Redesigning a minibinder against CheW

The target is the chemotaxis protein CheW from Betaproteobacteria.

Target sequence: MSANPHDAFGFGDEAHAEQAKREFLTCRLGDELYGIDILRVQEIRGVEQVTRVPGVAPFVRGVINLRGAIVPIVDLGLMFGFPEPLVLADASAVVLNGGRRLVGLVVNAVSDVVALTDEQIAPAPDFGNAAVGAALAGIGRHEDQTLLLLDVEHLLARIREGRERT

Starting binder sequence: RLPLVSPESAYEKMSLFARDAGKYESVRIIVSPDPDDPEGRRYRVRVHFKDKNGREFERSFVYDRNQ

All structures and binding effects described here were predicted by computation, and none is an experimental finding.

The first step was S26W, in the binder's first strand, where Ser26 lay against the target's Glu43. The variant ranked higher and became the incumbent. Tryptophan kept that contact, probably covering more of the glutamate's side chain with its broad ring. Elsewhere, the binder's Tyr11 gained contact with the target's Val113, and its Arg28 stopped pressing against the target's like-charged Arg67.

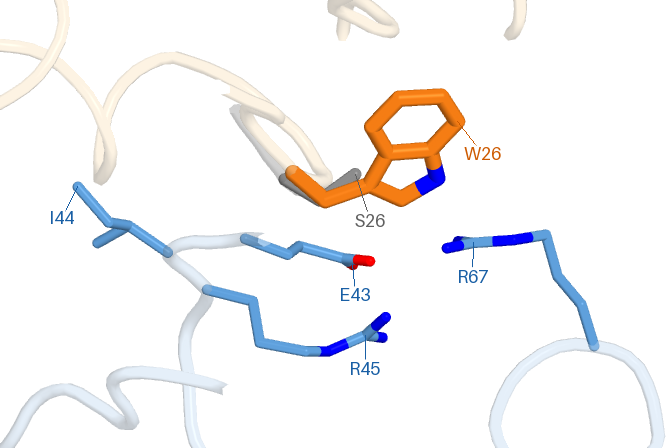
S26W near the target's Glu43, Ile44, Arg45 and Arg67, with the old side chain gray, the new one orange and target residues blue. These views use one predicted model apiece and draw its polar contacts as dashes; the description keeps to bonds found in a majority of the models.

Y43F/Y63H changed tyrosines in the binder's second and third strands. Tyr43 rested on the target's Leu39, while Tyr63 touched and hydrogen-bonded to the target's Glu23. Predicted binding was sharply reduced, and the binder could not be placed with confidence. Losing the hydroxyl that reached Glu23 is a plausible cause, but neither mutation was tested alone.

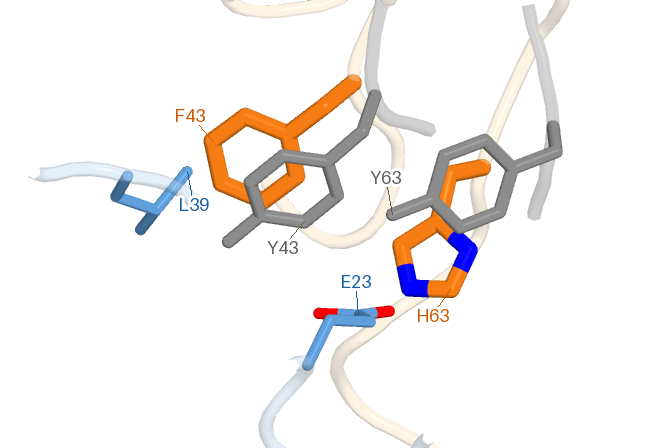
Y43F/Y63H overlaid on the earlier pose, with the target's Glu23 and Leu39.

Next came N66W, near the binder's C-terminus, where Asn66 touched the target's Glu18. The ranking was essentially unchanged, and the mutation was set aside. Tryptophan spread across the target's Glu18, Gln19 and Ala20, but the neighboring binder residue Arg65 lost its packing and salt bridge with the target's Glu23. The gain and loss may have canceled.

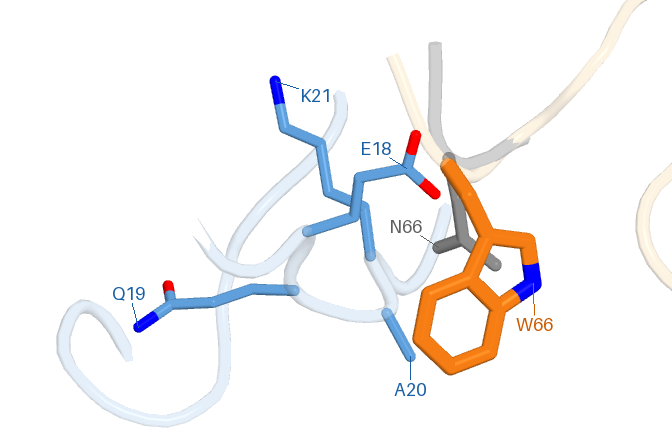
N66W beside the target's Glu18, Gln19, Ala20 and Lys21.

V31I added a carbon to a first-strand valine that nestled against the target's helical Ile38 and Leu39. This variant scored below the incumbent. Isoleucine held on to Ile38 but lost Leu39, suggesting that valine's compact shape fit this hydrophobic patch better.

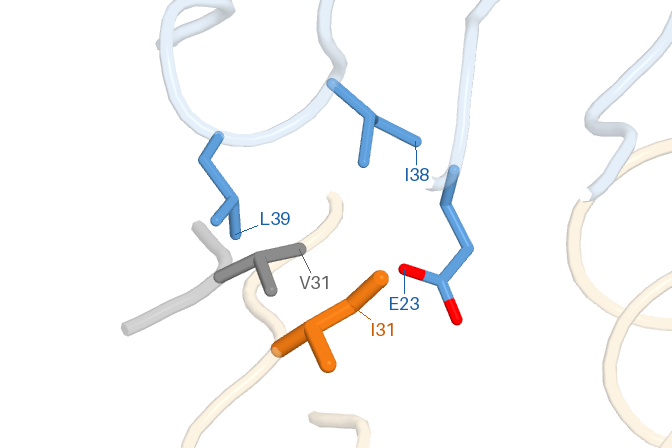
V31I with the target's Glu23, Ile38 and Leu39.

E25F replaced a glutamate in the same strand that only grazed the target's Arg45. The calculation strongly disfavored it. Phenylalanine found no lasting contact, and the binder's Tyr11 slipped off the target's Val113. Glutamate may have offered a useful attraction to the arginine, though so faint a contact hardly explains the size of the drop.

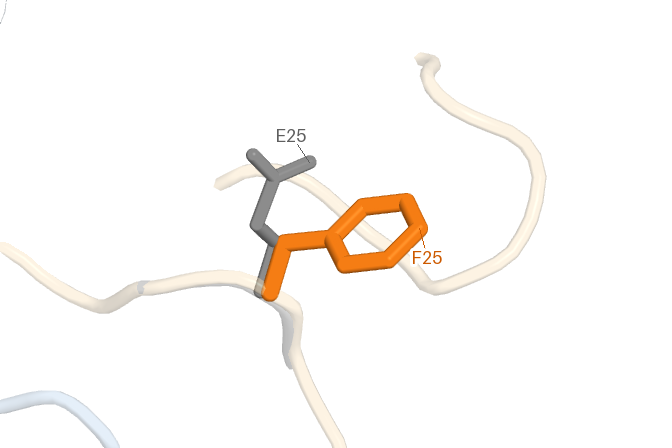
E25F, with no target residue near enough to be drawn.

In S15D/F57Y, the binder's helical Ser15 had leaned on the target's Asp112 and hydrogen-bonded to the backbone of Val113, while Phe57, in the third strand, had no consistent target contact. The pair ranked far lower and gave no reliable pose. An aspartate beside Asp112 would be expected to repel it, although a contribution from F57Y cannot be excluded.

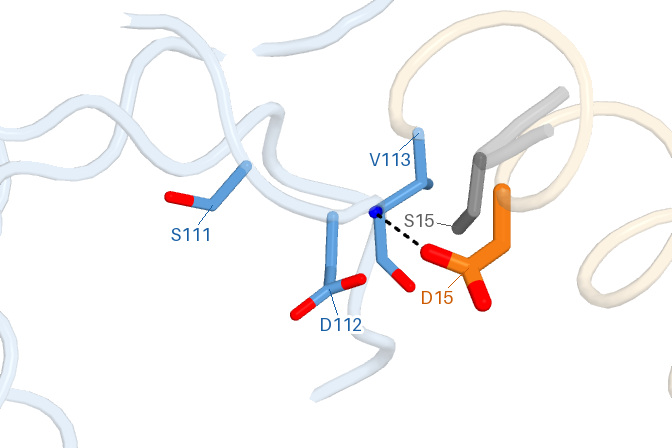
S15D with the target's Ser111, Asp112 and Val113.

Y11L/N66W paired a helix mutation with the tryptophan tried earlier. The binder's Tyr11 had hydrogen-bonded to the target's Glu23 and packed against Glu23, Val113 and Ala115, and Asn66 still touched the target's Glu18. Predicted binding improved, and both mutations were carried forward. Leucine gave up Glu23 but kept Val113 and Ala115, while Trp66 again covered the target's Glu18 to Ala20. The binder's Ile30 also met the target's Gln42, and its Arg65 stopped packing on Glu23. Since N66W alone had made little difference, the gain probably came from leucine suiting its nonpolar neighbors, perhaps in concert with the tryptophan.

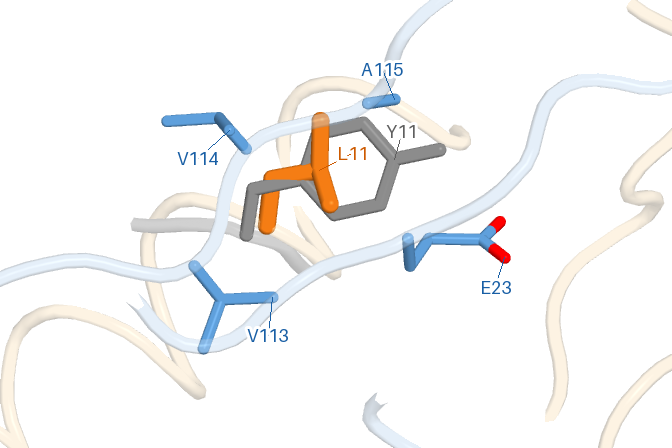
Y11L with the target's Glu23, Val113, Val114 and Ala115.

The next step, E25Q/R65F, removed two charges from the binder. Glu25 brushed the target's Arg45 and Gly46, and the loop residue Arg65 hydrogen-bonded to the backbone of the target's Lys21. The result was expected to be a much weaker binder. Glutamine kept the faint contacts, but phenylalanine lost the hydrogen bond and only skimmed the target's His16, Ala17 and Glu23. The binder's first strand loosened too: Trp26 left the target's Glu43, and Ile29 and Ile30 let go of Gln42. Either mutation could have been responsible.

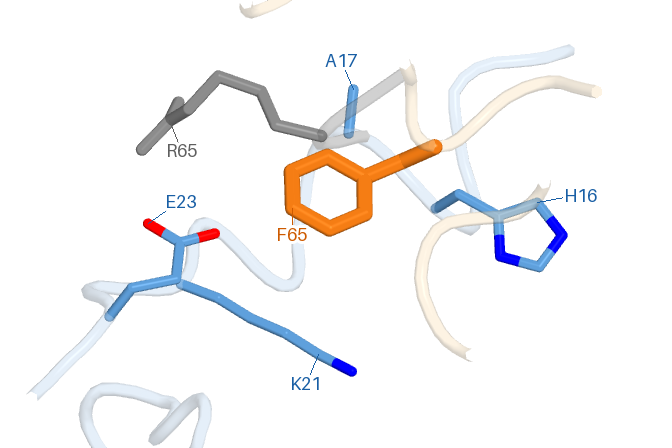
R65F with the target's His16, Ala17, Lys21 and Glu23, the old binder overlaid on the new pose.

A18D/R28L altered the binder's helix and first strand. Ala18 sat just within reach of the target's Leu25, Ile44, Val110 and Ser111, while Arg28 lay on the target's Glu43, close to Arg67. The variant scored far below the incumbent, with no trustworthy pose. Any relief of repulsion from Arg67 was perhaps outweighed by putting a charge into a hydrophobic site, or by losing the arginine beside Glu43.

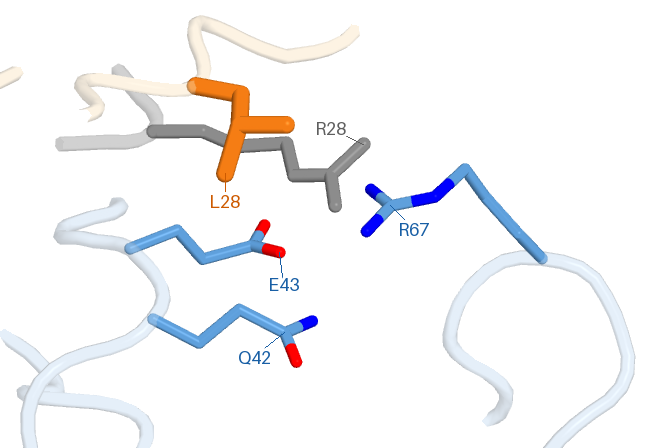
R28L with the target's Gln42, Glu43 and Arg67.

R19F/A21G changed two residues in the binder's helix. Arg19 packed on the target's Ser111, shared a backbone hydrogen bond with it and formed a salt bridge with Asp112, while Ala21 touched the target's Ile44. Predicted binding fell steeply. Phenylalanine made only glancing contact with the target's Val110 and Ser111, glycine made no stable contact, and the binder's Ile30 lost the target's Gln42. Both losses could have mattered, and glycine also tends to destabilize helices.

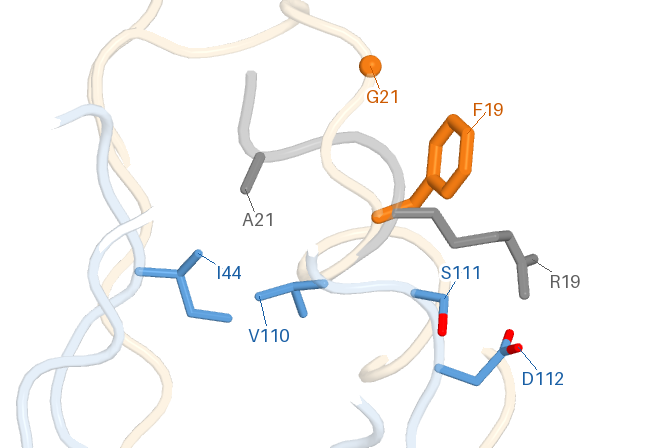
R19F/A21G with the target's Ile44, Val110, Ser111 and Asp112.

A18W/V31Q put a large ring at the binder's lightly engaged Ala18 and a polar group in place of the valine on the target's Ile38 and Leu39. It ranked much lower. Tryptophan reached the target's Ile38, Val41 through Ile44, and Val113, but the pose shifted. The binder's Leu11 and Met14 lost their packing around the target's Val113, although Ser15 gained some, and Gln31 scarcely reached Leu39. The ring may have pried the helix out of position, and glutamine was probably a poor match for a greasy patch.

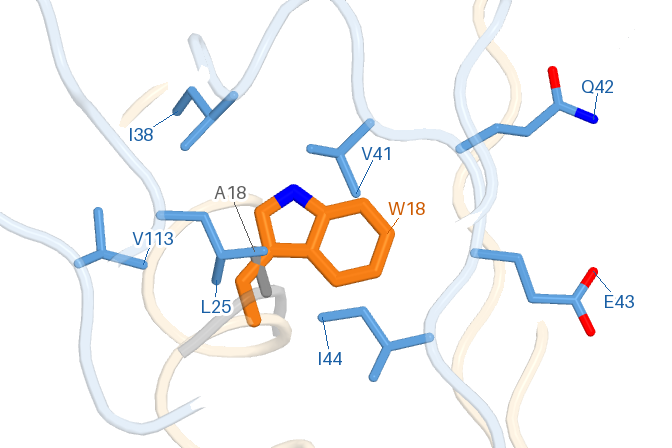
A18W with the target's Leu25, Ile38, Val41 to Ile44 and Val113, the old binder overlaid on the new pose.

A18F/Q67E tried a smaller ring at the same alanine and changed the binder's terminal Gln67, which had no persistent target contact. The pair was disfavored by the calculation. Phenylalanine packed against the target's Leu25, Ile38, Ile44, Val110 and Val113, while Glu67 remained unengaged. These contacts do not explain the decline, which could reflect crowding by the ring or the added negative charge.

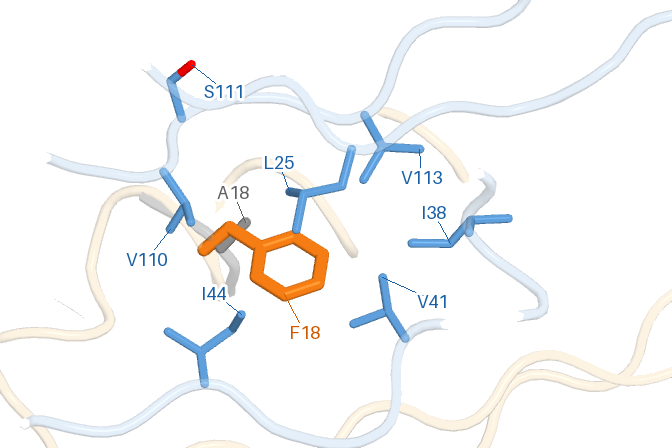
A18F among the target's Leu25, Ile38, Val41, Ile44, Val110, Ser111 and Val113.

R41Y replaced a binder loop arginine that formed a salt bridge with the target's Glu18. Predicted binding was reduced. Tyrosine made no steady contact, and the binder's Ile30, Tyr63 and Trp66 lost their packing on the target's Gln42, Glu23 and Glu18, respectively. The salt bridge may have helped to seat those residues.

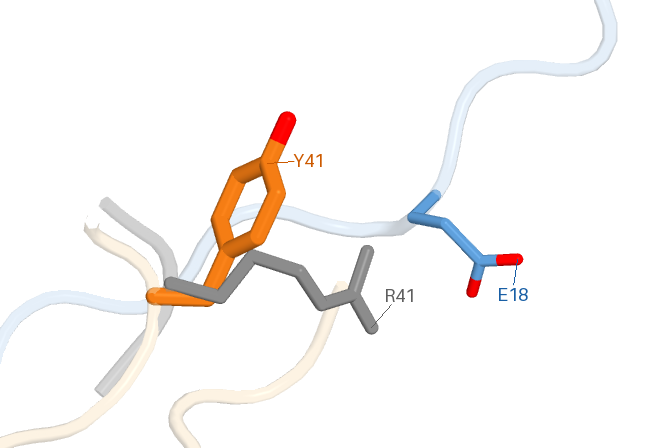
R41Y with the target's Glu18.

A18E changed only the binder's alanine facing the target's Leu25, Ile44, Val110 and Ser111. It scored far below the incumbent, and no confident pose emerged. Burying a carboxylate among these mostly nonpolar residues would be costly. Given that aspartate and both rings had also appeared in lower-ranked variants, the site seemed to prefer something small and uncharged.

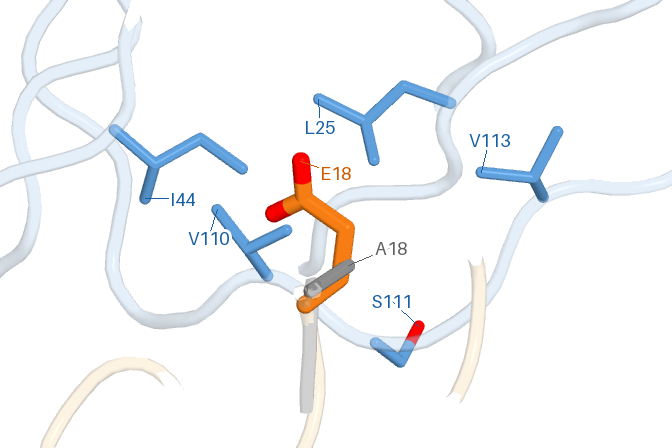
A18E overlaid on the earlier pose, with the target's Leu25, Ile44, Val110, Ser111 and Val113.

R19A trimmed the binder's arginine that engaged the target's Ser111 and Asp112. This variant was expected to bind far more weakly. Alanine lost the salt bridge and backbone hydrogen bond, merely grazing the target's Val110 and Ser111. Farther away, the binder's Ile29 and Ile30 lost the target's Gln42, and Tyr63 stopped packing on Glu23. Arg19 therefore appeared to be an anchor, and its removal may alone have accounted for the R19F/A21G result.

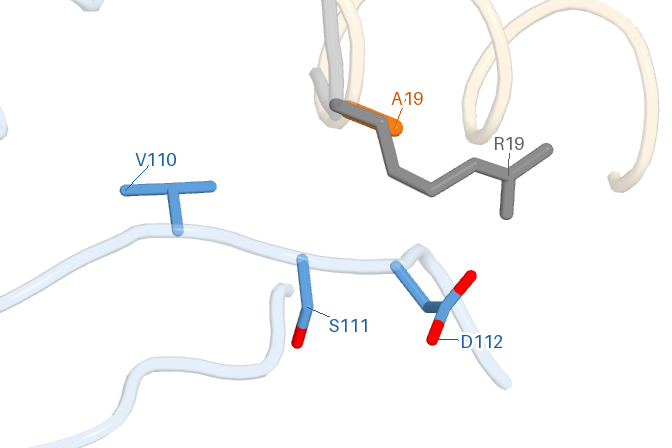
R19A with the target's Val110, Ser111 and Asp112.

I29L swapped isomers in the binder's first strand, where Ile29 shared a backbone hydrogen bond with the target's Gln42. The variant ranked higher and became the incumbent. Leucine kept the same bond, so the contacts leave the gain unexplained, though its different branching may have fit more comfortably.

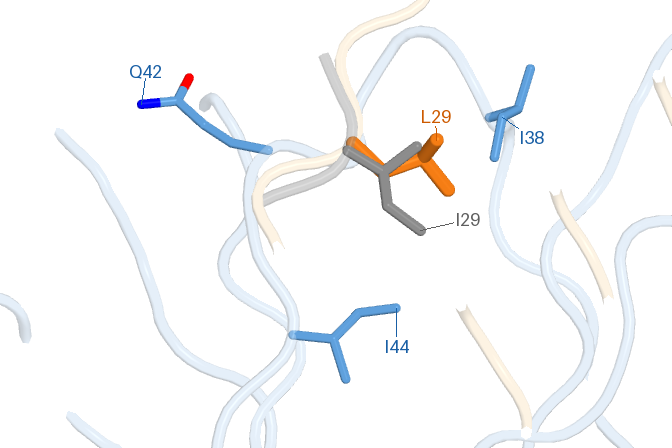
I29L with the target's Ile38, Gln42 and Ile44.

The best design overall combined Y11L/S26W/I29L/N66W. It ranked far above the starting binder, and its interface was predicted with confidence.

Final binder sequence: RLPLVSPESALEKMSLFARDAGKYEWVRLIVSPDPDDPEGRRYRVRVHFKDKNGREFERSFVYDRWQ

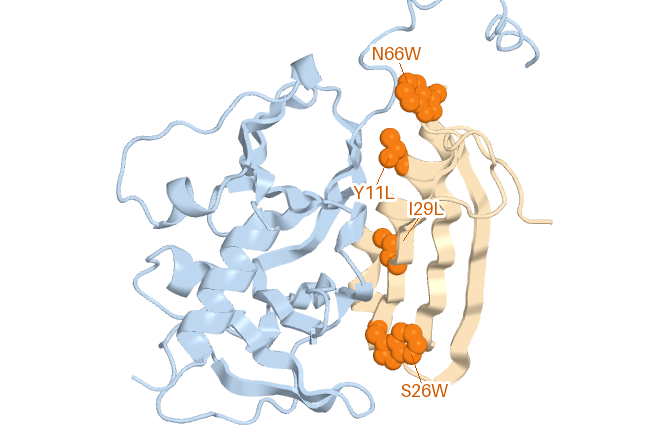
The final complex, with the target pale blue, the binder pale orange and the changed side chains as orange spheres.

For this target, the predictions favor a binder strand that pairs backbone to backbone with CheW's Gln42 and Ile44, here through Val27 and Leu29. Along that strand they favor a broad ring at position 26 over the target's Glu43 and Arg45, and a compact valine at 31 against Ile38 and Leu39. On the binder's helix, they favor leucine at 11 on the target's Val113 to Ala115, alanine at 18, and arginine at 19 opposite the target's Asp112. Arginine at binder position 41 was also preferred to tyrosine.

The evidence is less direct for the binder's Ser15, Tyr63 and Arg65, which were changed only in pairs, but their hydrogen bonds to the target's Val113, Glu23 and Lys21 look worth keeping. The calculations argue against replacing the binder's Glu25 or Arg19, placing an acid at 18 and probably at 15, or adding bulk at 18 or 31 simply to gain contact.